A binder to UPF0201 protein TCELL_0077, from Desulfurococcaceae, faces a chemically mixed site. It consists mostly of β-strands, where charged glutamates and arginines lie among small polar and hydrophobic side chains. The problem is to cover the greasy parts without stripping water from polar groups that then find no partner.

Target sequence: MPRVTVEAEVRPTESVEKVKRAVQNFFAGDLLVLEVREGWFIVRGVSDSIESLRALRDRARAEGIEPALRSYLVKNRRGNTTSLMLHKQAAYVGRISLIDTPKESPLGPITITIEGDDLDQSIDYLTSS

The binder is a nanobody, which starts as: QVQLQESGGGLVQAGGSLRLSCTASGRTSGTYVMGWFRQAPGKDREFVAAIRSIFDSTDNAGSVKGRFTISRDNAKNTVYLQMNSLKPEDTAVYYCAASRSLFTGVRELYEYWGQGTQVTVSS

The two are predicted to dock like this:
């Protein structure tokens, strides 16, 4: 079974609820909000089902980017783990913007990590037409 | 369940270089960041540098940017901190740490810690 982990930071100038919404546009599951120091939070979710990312799959289909998403996930593969970073502001409006470095999202990315022995099946799920 | 062992500390003259190593053992699944903190006498531990096991990304504290480089050897489960152009202000105990969070700069998110290695930079 795959482990899906999502994480995003909430900077002091951001709304926790808006960052949670941006994450929830692509991740179905319970979210924890952890205060890491005064005014700074992280939003973290974990699921043992790739179906927690159904909205990501559906949006990739709607945007016609399945081949690009597949190439991205394959490129980022390290053993039984792959990951993606989403531009946080784009995610808030429900759009996929894959980034390669955290700095491309000015207030940090939404990072999704997928781990498991069946990683190829998870990549196929996310990138199927 | 993760054990961290530092090595490579010592005494060096200002302007010199040292390379610290940290080897991880045990169950590392779900632990995606390794990094370095340091503690000078009378001060709190402060962030130095971190590297993520996913993406080719690193973070450095501003005070060491351009002088310190963090790198990783995945085959050896080892993270290195190359410290160049050392200054007396870099004198501290250097701690390796590992985290399940991808947010690198917050000491409280690091769950696993080494015992530390002393770095002393003489003027």
């Amino acid at each position: 079974m795959p482990r899906v982990t999502v994480e995003a930071e909430v900077r002091p100038t951001e709304s926790v609820e808006k960052v949670k919404r941006a994450v929830q546009n692509f991740f179905a599951g319970d979210l924890l909000v952890l205060e890491v120091r005064e005014g700074w939070f992280i939003v973290r979710g974990v699921s043992d089902s790739i179906e927690s990312l159904r909205a990501l799959r559906d949006r990739a289909r709607a945007e016609g980017i399945e081949p690009a998403l597949r190439s991205y996930l394959v490129k980022n593969r390290r053993g039984n783990t792959t990951s993606l970073m989403l531009h946080k502001q784009a995610a808030y409006v429900g759009r996929i913007s894959l980034i390669d470095t955290p700095k491309e999202s000015p207030l940090g990315p939404i990072t999704i990590t997928i781990e498991g022995d069946d990683l190829d099946q998870s990549i196929d799920y996310l990138t199927s037409s | 369940q993760v054990q961290l062992q530092e090595s490579g500390g010592g005494l060096v003259q200002a302007g010199g270089s040292l390379r610290l190593s940290c080897t991880a053992s045990g169950r590392t699944s779900g632990t995606y960041v390794m990094g370095w903190f340091r503690q000078a006498p009378g001060k709190d531990r402060e962030f130095v540098a971190a590297i993520r096991s996913i993406f080719d990304s690193t973070d450095n504290a501003g005070s060491v940017k351009g002088r310190f480089t963090i790198s990783r050897d995945n085959a050896k489960n080892t993270v290195y901190l190359q410290m160049n152009s050392l200054k007396p202000e870099d004198t501290a105990v250097y701690y390796c740490a590992a985290s399940r969070s991808l947010f690198t700069g917050v000491r409280e998110l690091y769950e696993y810690w080494g015992q530390g290695t002393q770095v002393t930079v003489s003027s």

Residues are numbered sequentially along each chain, not by an antibody scheme. All structures, and all verdicts on whether a swap helps, harms or preserves binding, are computed rather than measured. Each mutant is made from the baseline, the best design so far, and compared with it.

## V106W

Binder V106, in CDR3, rests against target V36. What happens when it becomes a much larger tryptophan?

Predicted affinity is higher, and V106W enters the baseline. The tryptophan keeps target V36 and also reaches R37 and W40, while binder F103 gains packing against target E7 and A8. The broader coverage may explain the gain.

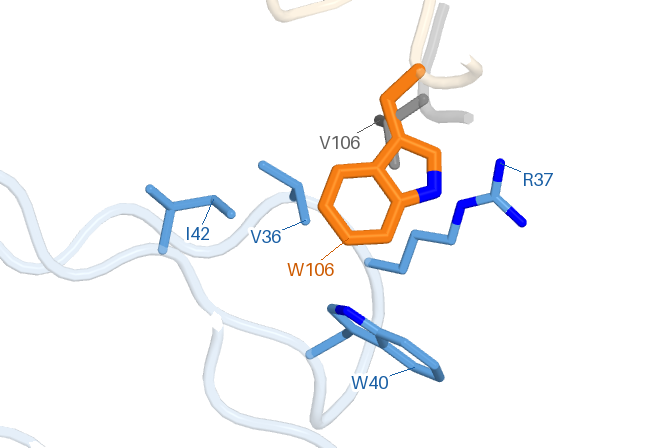
V106W beside target V36, R37, W40 and I42, with the old side chain gray, the new one orange and target residues blue. The close-ups each come from a single predicted structure, whose polar contacts are dashed; the text follows the consensus of the predictions, so the two can differ.

## G30Y

Binder G30, in CDR1, hydrogen-bonds to target E115 through its backbone. How does a tyrosine fare here?

Predicted affinity is about the same, so the baseline stays. Y30 retains the backbone bond and lies against target R3 and E115. Binder Y32 also gains packing on that glutamate, but binder S29 loses its hydrogen bond to it. The gains and the loss may cancel.

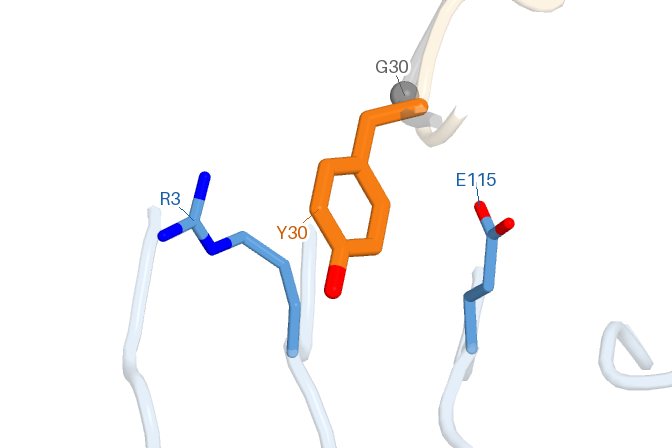
G30Y with target R3 and E115.

## D56Y

Binder D56, in CDR2, forms a salt bridge with R78 in a target loop. What comes of trading its charge for a tyrosine ring?

By the model, this mutant is about as likely to bind, and D56 stays. The tyrosine hydrogen-bonds to target R78 and packs against it, which probably makes up for the missing charge pair.

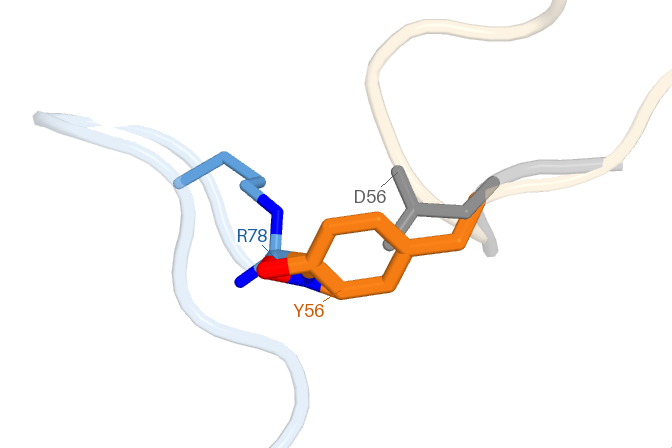
D56Y with target R78.

## S101A

Binder S101, in CDR3, hydrogen-bonds to target E7. What follows when a swap to alanine removes its hydroxyl?

The mutant has lower predicted affinity and is set aside. Alanine only grazes target E7 and R44, and binder F55 loses contact with target T111. The likely trouble is that a hydrogen bond goes with almost no packing in return.

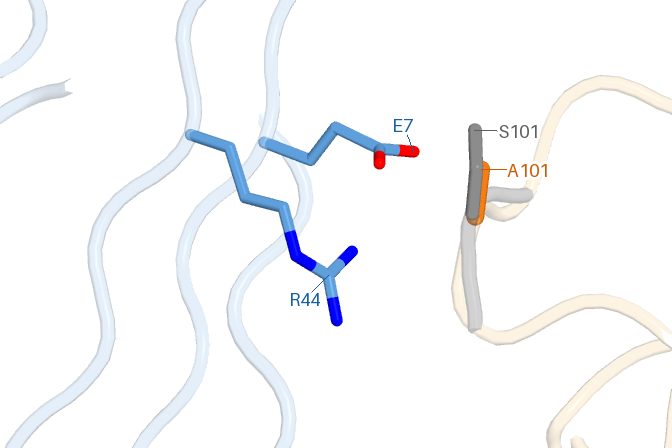
S101A with target E7 and R44.

## W106L

Binder W106 lies against target V36, R37 and W40. How does leucine, hydrophobic but smaller, compare?

It is less likely to bind, by the model, so the baseline keeps tryptophan. Leucine still meets target V36 and R37 but misses W40. That loss may matter in this baseline, though it does not establish a general need for bulk.

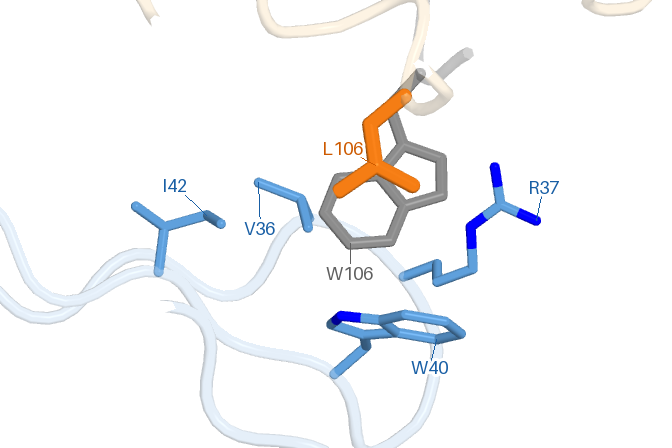
W106L with target V36, R37, W40 and I42.

## S101I

Binder S101 still has its hydrogen bond to target E7. What does a branched, nonpolar isoleucine do in its place?

Predicted affinity rises, and S101I joins V106W in the baseline. Isoleucine packs against target R44. Elsewhere, binder I54 meets target S83, binder L102 settles against target E7, and binder F103 exchanges packing on E7 for additional backbone hydrogen bonding to it. Binder F55 loses target T111, and binder R100 no longer sits near the like charge of target R3.

Alanine and isoleucine both give up the hydroxyl, so the difference probably lies in isoleucine's reach and the adjustments around it. Arginine is charged at its tip, but its hydrocarbon stem can suit a nonpolar neighbour.

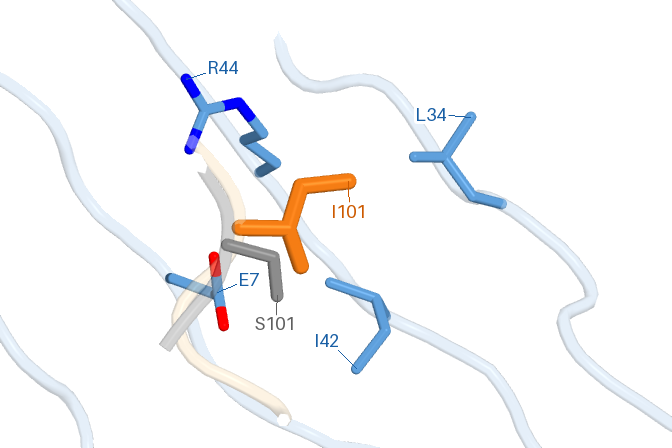
S101I with target E7, L34, I42 and R44.

## G30Y alongside I101

In the new baseline, binder G30 keeps its backbone bond to target E115. What does tyrosine do in this setting?

Predicted affinity is far lower, and glycine stays. Y30 loses the backbone bond and merely brushes target R3. Hydrogen bonding is also lost between binder S29 and target E115, and between the binder's F103 backbone and target E7. Binder F55 regains target T111, but binder R100 is again near target R3. The same swap was neutral earlier, which suggests that this baseline cannot house the ring without shifting the interface.

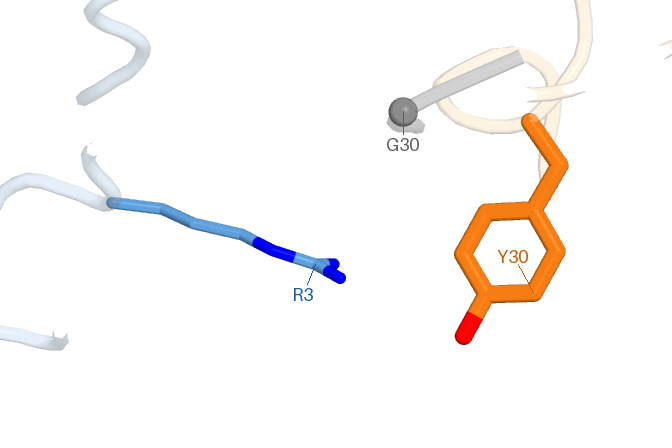
G30Y with target R3, the old binder superimposed on the new pose.

## G30S

Serine is a much smaller addition at binder G30, whose backbone bonds to target E115. How does it fare?

By the model, the mutant is far less likely to bind, and it is dropped. S30 makes only faint contact with target E115, binder S29 loses its bond to that glutamate, and binder Y32 comes away from target T113. Glycine may permit a close approach or a backbone shape that even a small side chain disturbs in this baseline.

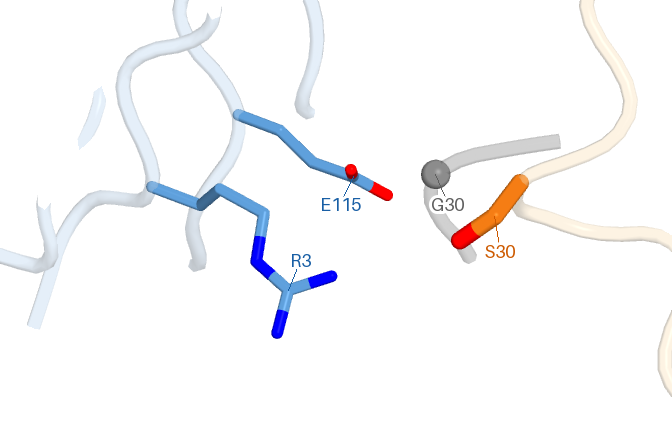
G30S with target R3 and E115.

## I101E

Binder I101 leans on the positively charged target R44. What is the effect of a negatively charged glutamate here?

Predicted affinity falls sharply, so I101 remains. The model finds no reliable placement for the binder, leaving no new contacts to read. One possibility is that glutamate gives up nonpolar packing while being repelled by nearby target E7, outweighing any attraction to R44.

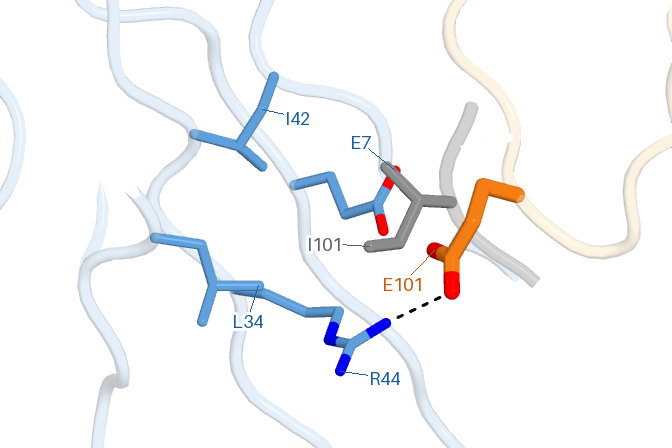
I101E with target E7, L34, I42 and R44.

## I54L

Binder I54, in CDR2, sits against target S83. What happens with its isomer, leucine?

This mutant is much less likely to bind, by the model, and is not kept. Its position on the target is too uncertain for contacts to explain why. Isoleucine branches closer to the backbone than leucine does, so shape may matter for the fit or for the loop's conformation.

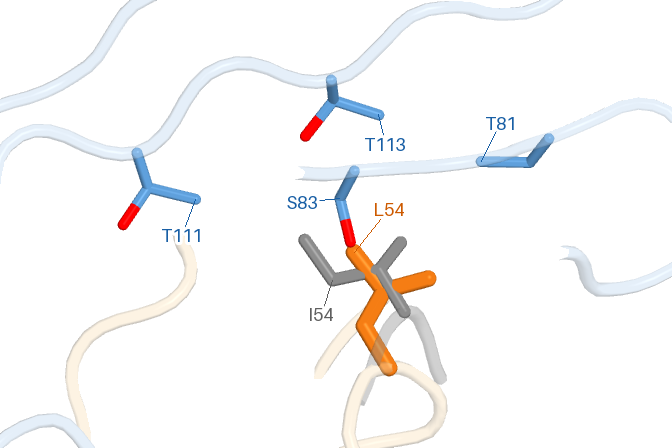
I54L with target T81, S83, T111 and T113.

## F55I

Binder F55, also in CDR2, packs against target M85. How does isoleucine compare with the aromatic ring?

Far lower predicted affinity leaves F55 in place. No dependable complex emerges, so the reason is a guess: methionine often packs well against a flat ring, a surface that isoleucine cannot offer.

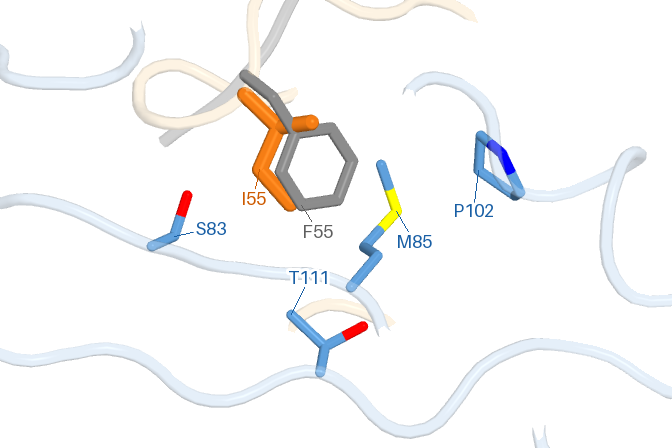
F55I with target S83, M85, P102 and T111.

## S29T

Binder S29, in CDR1, hydrogen-bonds to target R3 and E115. Threonine keeps the hydroxyl and adds a methyl group; what does that do?

Predicted affinity is essentially unchanged, and the baseline keeps serine. T29 only skims target R3 and E115. The contacts do not explain why this costs so little, though exposed hydrogen bonds often add little because water can replace them.

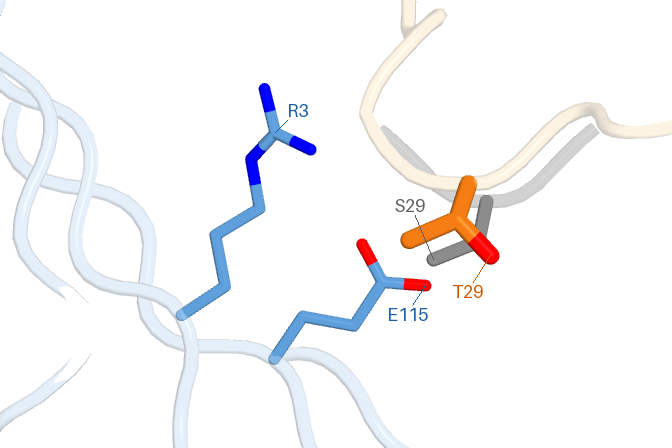
S29T with target R3 and E115.

## W106Q

In the current baseline, binder W106 rests on target V36 and R37. What results from a swap to the slimmer, polar glutamine?

The mutant is more likely to bind, by the model, and Q106 is carried forward with I101. Glutamine packs only against target V36. Binder F103 gains contact with that valine too, while binder E108 loses a salt bridge to target R37.

These contacts do not clearly explain the gain. Tryptophan outranks valine and leucine before S101I, yet glutamine outranks tryptophan after it, so neither size nor hydrophobicity gives a simple rule. Perhaps glutamine lets binder F103 settle better while its amide stays in water.

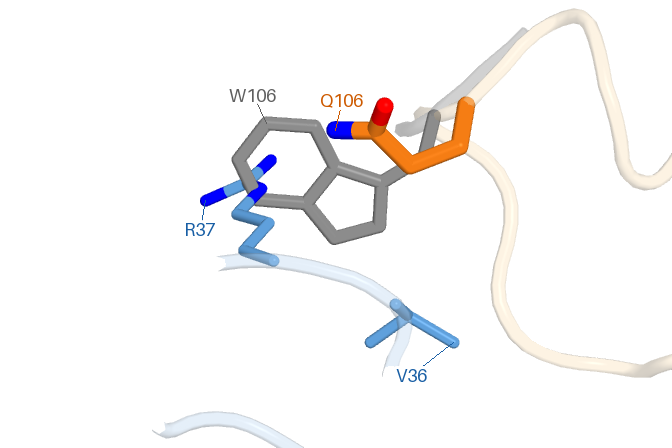
W106Q with target V36 and R37.

## G30Y alongside I101 and Q106

The backbone of binder G30 still bonds to target E115. How does tyrosine fare now that CDR3 carries glutamine?

Predicted affinity is much lower, and G30 is retained. The model cannot place this mutant with confidence. Tyrosine is costly in both baselines containing I101, which suggests that its earlier tolerance depends on the arrangement before that swap.

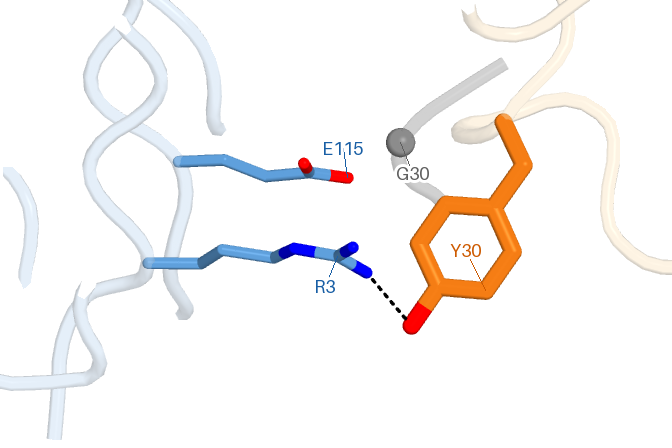
G30Y with target R3 and E115.

## L102H

Binder L102, in CDR3, packs against target E7 and T111 and hydrogen-bonds to E7 through its backbone. What does histidine do here?

The model rates the mutant far less likely to bind, so leucine stays. There is no trustworthy structure to inspect. A rigid, polar ring may fit poorly where leucine lies and could disturb the backbone bond as well.

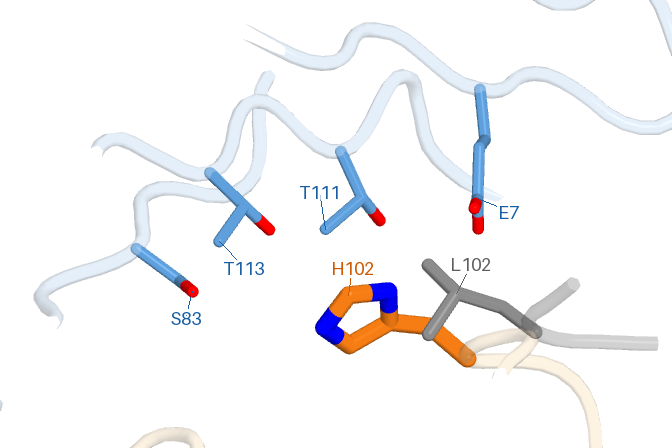
L102H with target E7, S83, T111 and T113.

## What the predictions favor

The best design carries S101I and V106Q relative to the start. Its predicted affinity is far higher than the starting nanobody's, and its interface is modelled with moderate confidence.

Final sequence: QVQLQESGGGLVQAGGSLRLSCTASGRTSGTYVMGWFRQAPGKDREFVAAIRSIFDSTDNAGSVKGRFTISRDNAKNTVYLQMNSLKPEDTAVYYCAASRILFTGQRELYEYWGQGTQVTVSS

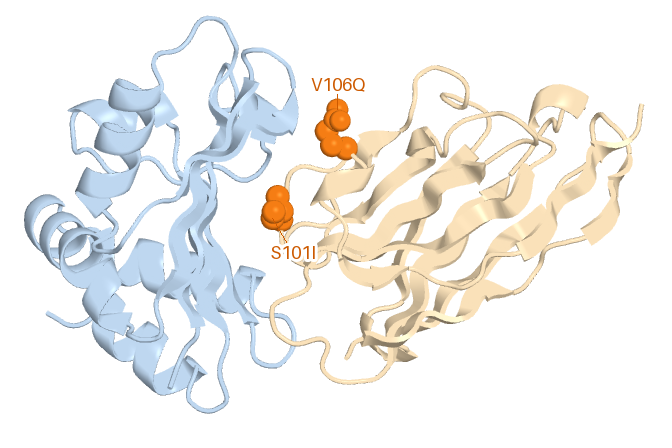
The whole final complex, with the target pale blue, the binder pale orange and the side chains changed by S101I and V106Q as orange spheres.

The predictions favor a CDR3 that combines backbone hydrogen bonds with nonpolar packing. The backbones of binder L102 and F103 bond to target E7, and that of binder R100 to target R44. Binder 101 does best with isoleucine against R44, and 102 with leucine against E7 and T111. Binder F103, never swapped, covers target E9, V36, W40 and I42. Glutamine is preferred at binder 106, beside target V36, at least when I101 is present.

In CDR2, the model favors β-branched I54 against target S83 and aromatic F55 against target M85. Binder 56 can meet target R78 with either aspartate or tyrosine. In CDR1, glycine is the safest choice at 30, bonding to target E115 alongside the untested binder Y32, while 29 accepts serine or threonine.

The predictions argue against alanine or glutamate at binder 101, histidine at 102, leucine at 106, and serine or tyrosine at 30 once I101 is in place. Even the mild-looking I54L and F55I carry large predicted costs, so this target appears to want particular side-chain shapes as well as hydrophobic cover.